A site built largely from loops poses a mixed chemical problem: exposed backbone and small polar side chains need hydrogen-bond partners, while charged and hydrophobic residues lie close by. Here an antibody Fv faced such a site on a polymerase beta nucleotidyltransferase domain-containing protein from Nitrospiraceae. Every structure and binding effect described was computed, not measured.

Target sequence: MGIARMQTNQVVGQNVLSLVEQKVRELARTILASESYVKIFVFGSQATGRSVTRSDIDLGIDVGHPIAPEDLAAIREALDGLPILQRVDVVDFSSVDETFKAVALQKIKNVYERQAA

Starting antibody: VH: EVQLVESGGGLVQPGGSLRLSCAASGFTFSKYEMNWVRQAPGKGLEWVGEIGGEFGGGTTHYAESVKGRFTISRDDSKNSLYLQMNSLKTEDTAVYYCARLLPYKIPGEGESSKESPWGQGTTVTVSS VL: DIVMTQTPLSLSVTPGQPASISCKSSQSLEDYLDDLLLNWVLQKPGQSPQRLIYEASNRDSGVPDRFSGSGSGTDFTLKISRVEAEDVGVYYCMQALQYYTFGQGTKLEIK

The prefixes H: and L: mark the antibody's heavy and light chains, and unprefixed residues belong to the target. Numbering is sequential along each chain.

## Candidate 1: H:Thr59Tyr

H:Thr59Tyr, in CDR-H2, left predicted binding about the same. Threonine had only grazed Ser51, whereas tyrosine hydrogen-bonded to it through the backbone and rested against Val52. The added contacts brought no clear advantage, so the starting design was retained.

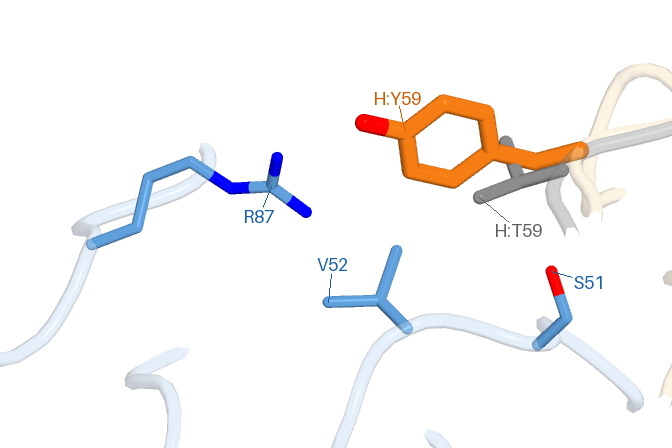
H:Thr59Tyr, with the old side chain in gray, the new one in orange and the target's Ser51, Val52 and Arg87 in blue. In every panel, a dashed line is a polar contact in that particular model; some don't hold up in repeat predictions, and the text doesn't count them.

## Candidate 2: L:Tyr99Gly

L:Tyr99Gly, in CDR-L3, was predicted to improve binding. The ring's contact with Thr53 gave way to a hydrogen bond between the glycine and Val52 backbones. Arg54 exchanged its salt bridge with L:Asp31 for one with H:Glu33 and gained contact with H:Leu102. Removing the bulky ring may have let the target loop settle closer. The mutation was kept.

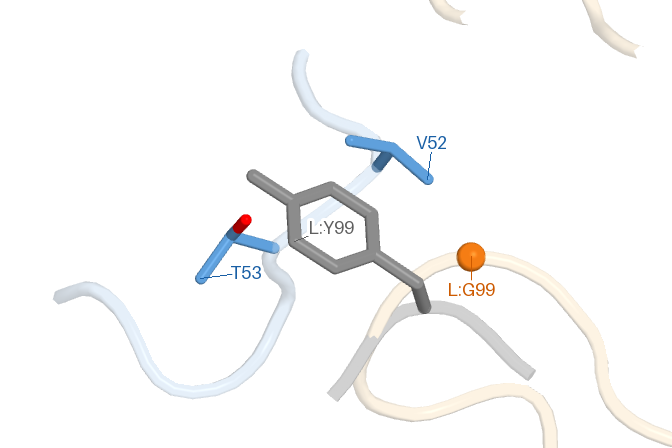
L:Tyr99Gly beside Val52 and Thr53.

## Candidate 3: H:Lys105Pro

With H:Lys105Pro in CDR-H3, the candidate ranked higher than the best design so far and replaced it. Proline preserved the backbone hydrogen bond to Gln106, though not lysine's packing there. Neighbouring H:Tyr104 gained a hydrogen bond to the Ala47 backbone, while the light chain lost three to Gln46 and Arg54. Proline restricts backbone rotation and may have steadied a useful loop shape.

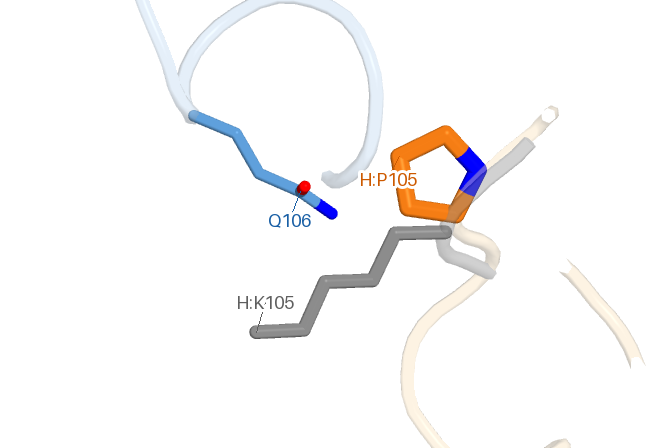
H:Lys105Pro beside Gln106.

## Candidate 4: L:Gln98Asn

Shortening a CDR-L3 side chain through L:Gln98Asn had essentially no predicted effect. Glutamine had touched and hydrogen-bonded to Ser55, while asparagine merely brushed Val52 and Thr53. That bond apparently contributed little, and glutamine stayed.

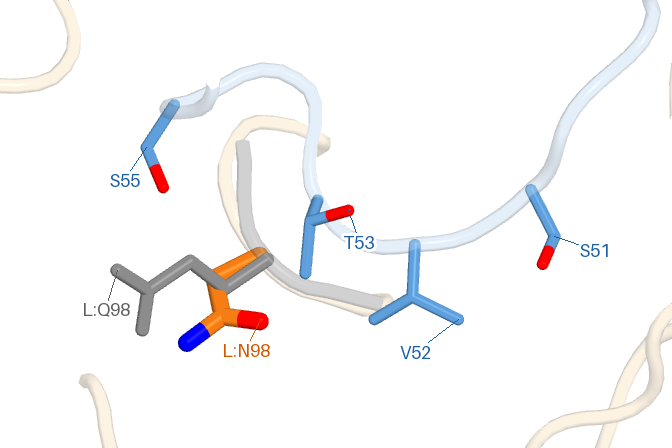
L:Gln98Asn with Ser51, Val52, Thr53 and Ser55.

## Candidate 5: H:Phe55Leu/H:Tyr104Arg/L:Leu33Trp

H:Phe55Leu/H:Tyr104Arg/L:Leu33Trp came out far behind in the prediction and was discarded. Beforehand, H:Phe55 had covered Thr48, Asp97, Thr99 and Phe100, H:Tyr104 had lain against Gln46, Ala47 and Val103, and L:Leu33 had nestled among Val42, Phe43 and Lys107 to Lys109. The variant could not be placed reliably, so its contacts are unknown. Losing two rings or crowding the leucine's niche could be responsible, but no mutation can be singled out.

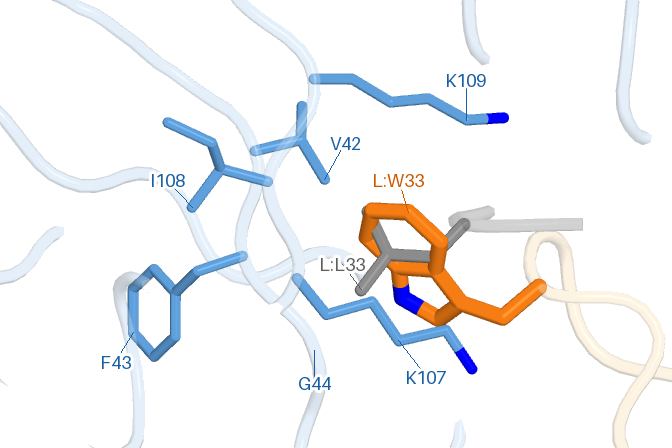
L:Leu33Trp with Val42, Phe43, Gly44, Lys107, Ile108 and Lys109.

## Candidate 6: H:Leu102Tyr

The modelled interface deteriorated with H:Leu102Tyr in CDR-H3. Tyrosine maintained leucine's contact with Arg54 and added a hydrogen bond to Gln46. However, H:Tyr104 lost its packing against Ala47, and H:Pro105 its bond to Gln106. The larger residue seems to have made its gains at its neighbours' expense, and leucine remained.

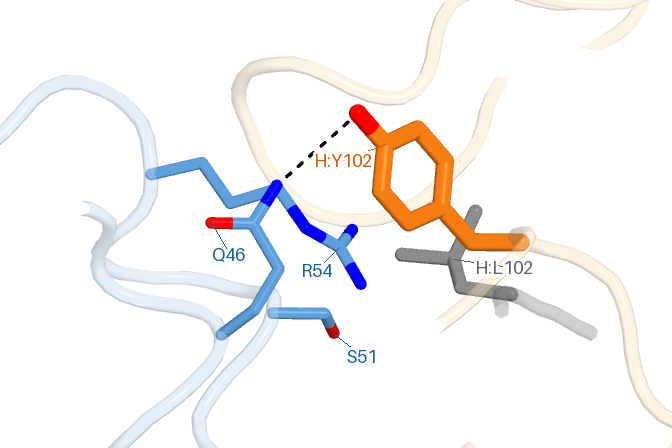
H:Leu102Tyr among Gln46, Ser51 and Arg54.

## Candidate 7: L:Gln98Glu

L:Gln98Glu ranked about level with the best design so far and was not adopted. Glutamate, similar to glutamine in shape, still hydrogen-bonded to Ser55 but packed against Thr53 instead. Next door, L:Leu97 lost its backbone bond to Ser55. The new charge formed no salt bridge with the target.

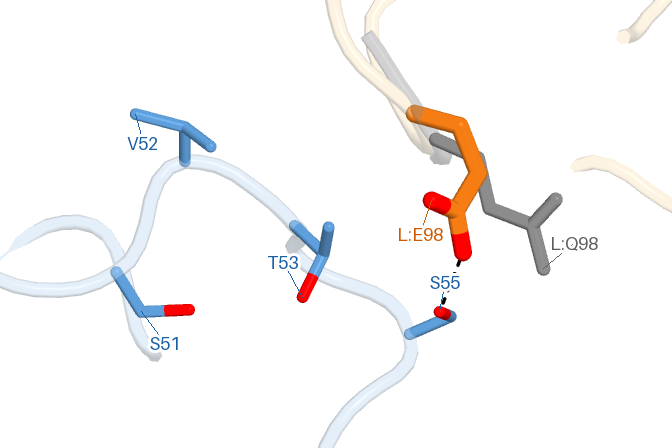
L:Gln98Glu with Ser51, Val52, Thr53 and Ser55.

## Candidate 8: H:Phe55Tyr/L:Leu37Asn/L:Gln98Glu

The predicted effect of H:Phe55Tyr/L:Leu37Asn/L:Gln98Glu was positive, and all three were carried forward. In CDR-H2, tyrosine retained phenylalanine's packing and added a hydrogen bond to Asp97. In CDR-L1, asparagine replaced leucine's packing against Arg54 with a hydrogen bond. L:Glu98 held Ser55 as glutamine had. Since that mutation had been neutral alone, the other two are likelier sources of the gain, although their shares cannot be separated.

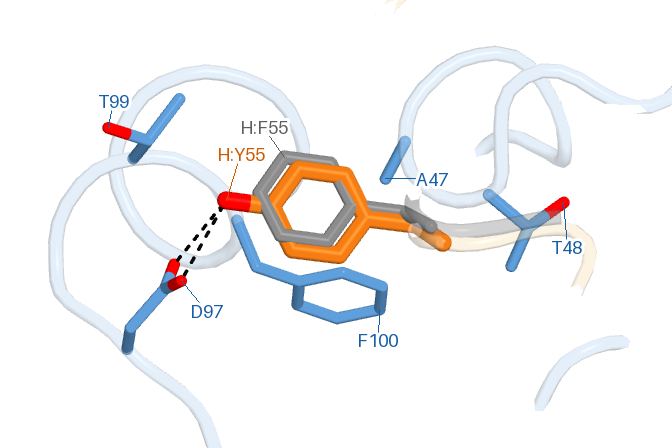
H:Phe55Tyr with Ala47, Thr48, Asp97, Thr99 and Phe100.

## Candidate 9: H:Pro105Leu

H:Pro105Leu was predicted to impair binding severely. Leucine still touched Gln106, but the backbone hydrogen bond disappeared. Farther away, H:Glu50 lost its hold on Ser51 and Val52, and H:His61 its contact with Val52. Both lysine and proline had supported the Gln106 bond, so leucine may have shifted the loop and with it the seating of the heavy chain. Proline was retained.

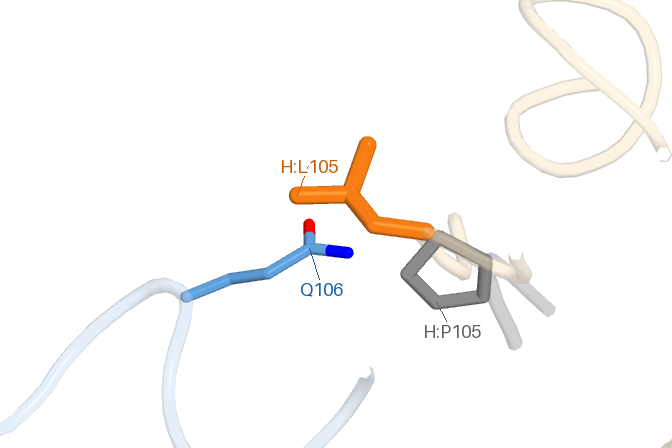
H:Pro105Leu beside Gln106.

## Candidate 10: H:Tyr104Arg/H:Pro105Leu/L:Glu98Tyr

The combination H:Tyr104Arg/H:Pro105Leu/L:Glu98Tyr ranked far lower and was dropped. The replaced residues had hydrogen-bonded to Ala47, Gln106 and Ser55, respectively, and no trustworthy arrangement emerged for the new complex. H:Pro105Leu had been very damaging alone, so this result says little about its two companions.

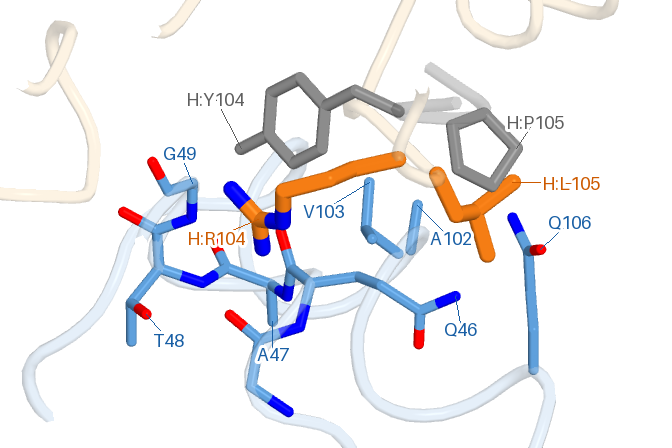
H:Tyr104Arg/H:Pro105Leu laid onto the earlier design's pose, near Gln46, Ala47, Val103 and Gln106.

## Candidate 11: L:Tyr100His

For L:Tyr100His, in CDR-L3, the predicted effect was negative. Histidine kept a hydrogen bond to Ser51 but lacked tyrosine's packing against it, and H:Tyr55 lost contact with Thr99. The larger ring probably mattered beyond its polar tip, and tyrosine stayed.

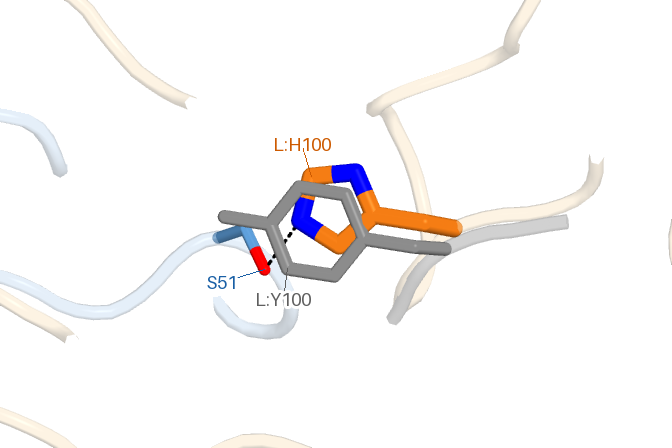
L:Tyr100His beside Ser51.

## Candidate 12: H:Tyr55Gln

H:Tyr55Gln came out behind in the prediction and was set aside. Glutamine preserved the hydrogen bond to Asp97, but of tyrosine's packing partners it kept only Phe100. H:Tyr104 also lost its grip on Ala47. A flexible amide apparently could not replace a broad ring on this patch.

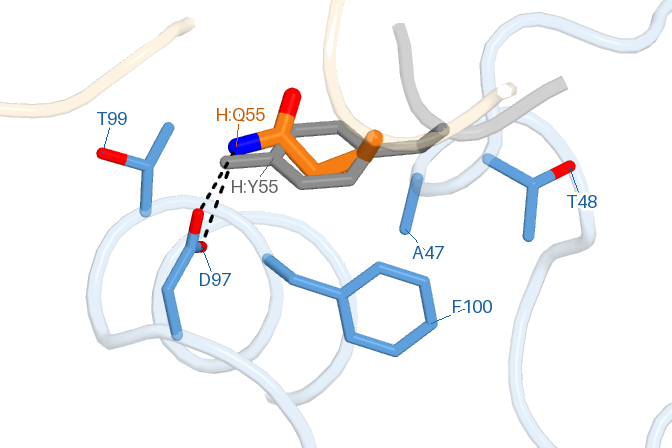
H:Tyr55Gln with Ala47, Thr48, Asp97, Thr99 and Phe100.

## Candidate 13: H:Ile106Leu

The ranking hardly moved with H:Ile106Leu in CDR-H3. Both isomers only skimmed Thr99 and Val103, suggesting a peripheral position. Elsewhere, H:Pro105 gained contact with Val103 and several contacts with Ser51 vanished, with no clear net effect. Isoleucine remained.

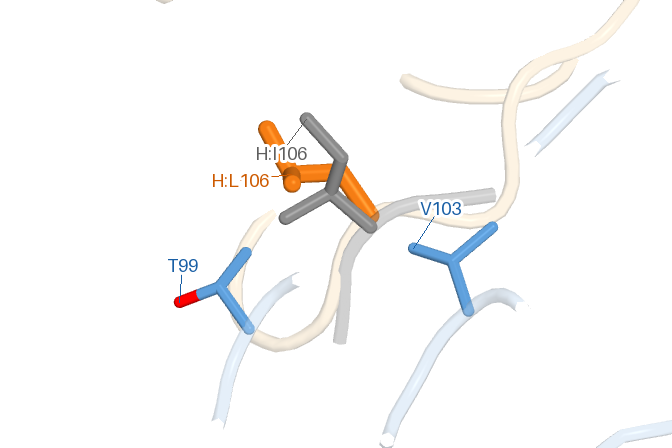
H:Ile106Leu near Thr99 and Val103.

## Candidate 14: L:Asp35Tyr

L:Asp35Tyr, in CDR-L1, ranked lower and was not kept. Aspartate had formed a salt bridge with Lys107, whereas tyrosine could only lean against it. CDR-H3 also lost packing against Ser51 and Ala47. This lysine seems better served by an opposite charge than by a ring.

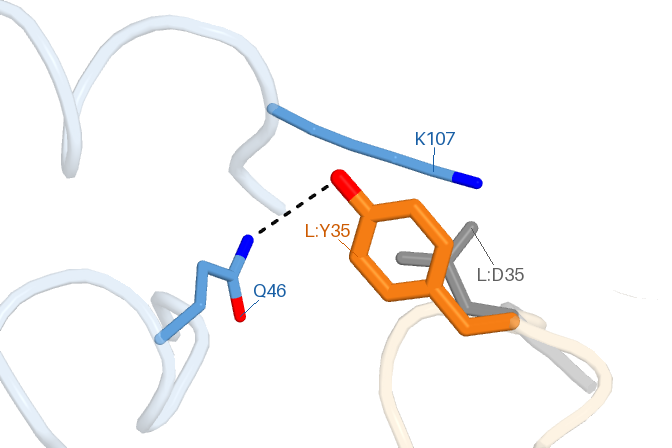
L:Asp35Tyr near Gln46 and Lys107.

## The resulting design

Candidate 8 was the best overall, carrying H:Phe55Tyr/H:Lys105Pro/L:Leu37Asn/L:Gln98Glu/L:Tyr99Gly. It ranked far higher than the start, although its interface was predicted with only moderate confidence.

Final sequences: VH: EVQLVESGGGLVQPGGSLRLSCAASGFTFSKYEMNWVRQAPGKGLEWVGEIGGEYGGGTTHYAESVKGRFTISRDDSKNSLYLQMNSLKTEDTAVYYCARLLPYPIPGEGESSKESPWGQGTTVTVSS VL: DIVMTQTPLSLSVTPGQPASISCKSSQSLEDYLDDLNLNWVLQKPGQSPQRLIYEASNRDSGVPDRFSGSGSGTDFTLKISRVEAEDVGVYYCMQALEGYTFGQGTKLEIK

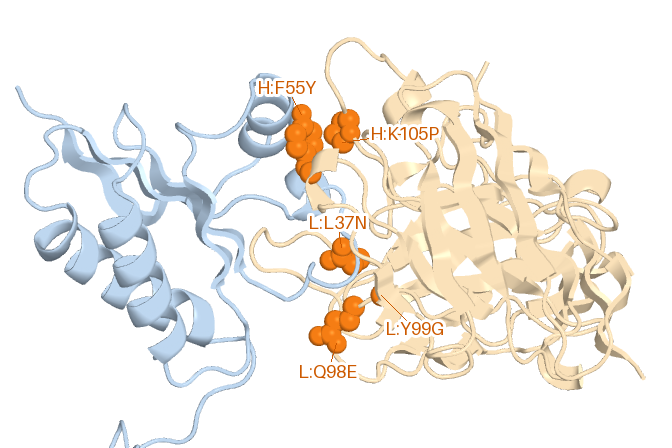
The whole final complex, with the target in pale blue, the antibody in pale orange and the side chains that differ from the start as orange spheres.

## What this target wants

On the heavy chain, the predictions favor an aromatic ring at H:55 over Thr48 and Phe100, with tyrosine also bonding to Asp97. In CDR-H3 they favor leucine at H:102 against Arg54 and proline at H:105 beside Gln106. H:Tyr104 supplies both packing and a hydrogen bond, though it was never changed alone.

On the light chain, they favor glycine at L:99 near the target's Val52, tyrosine at L:100 against Ser51, and an acid at L:35 facing Lys107. Hydrophobic L:Leu33 near Val42 and Phe43, and polar L:Asn37 at Arg54, fit the model but were tested only in combinations. L:98 accepted glutamine, asparagine and glutamate about equally.

The models argue against leucine at H:105, tyrosine at H:102, smaller polar replacements for H:Tyr55 or L:Tyr100, and giving up the Lys107 salt bridge. An extra hydrogen bond did not by itself ensure better predicted binding, so each new contact should be weighed against what its neighbours lose.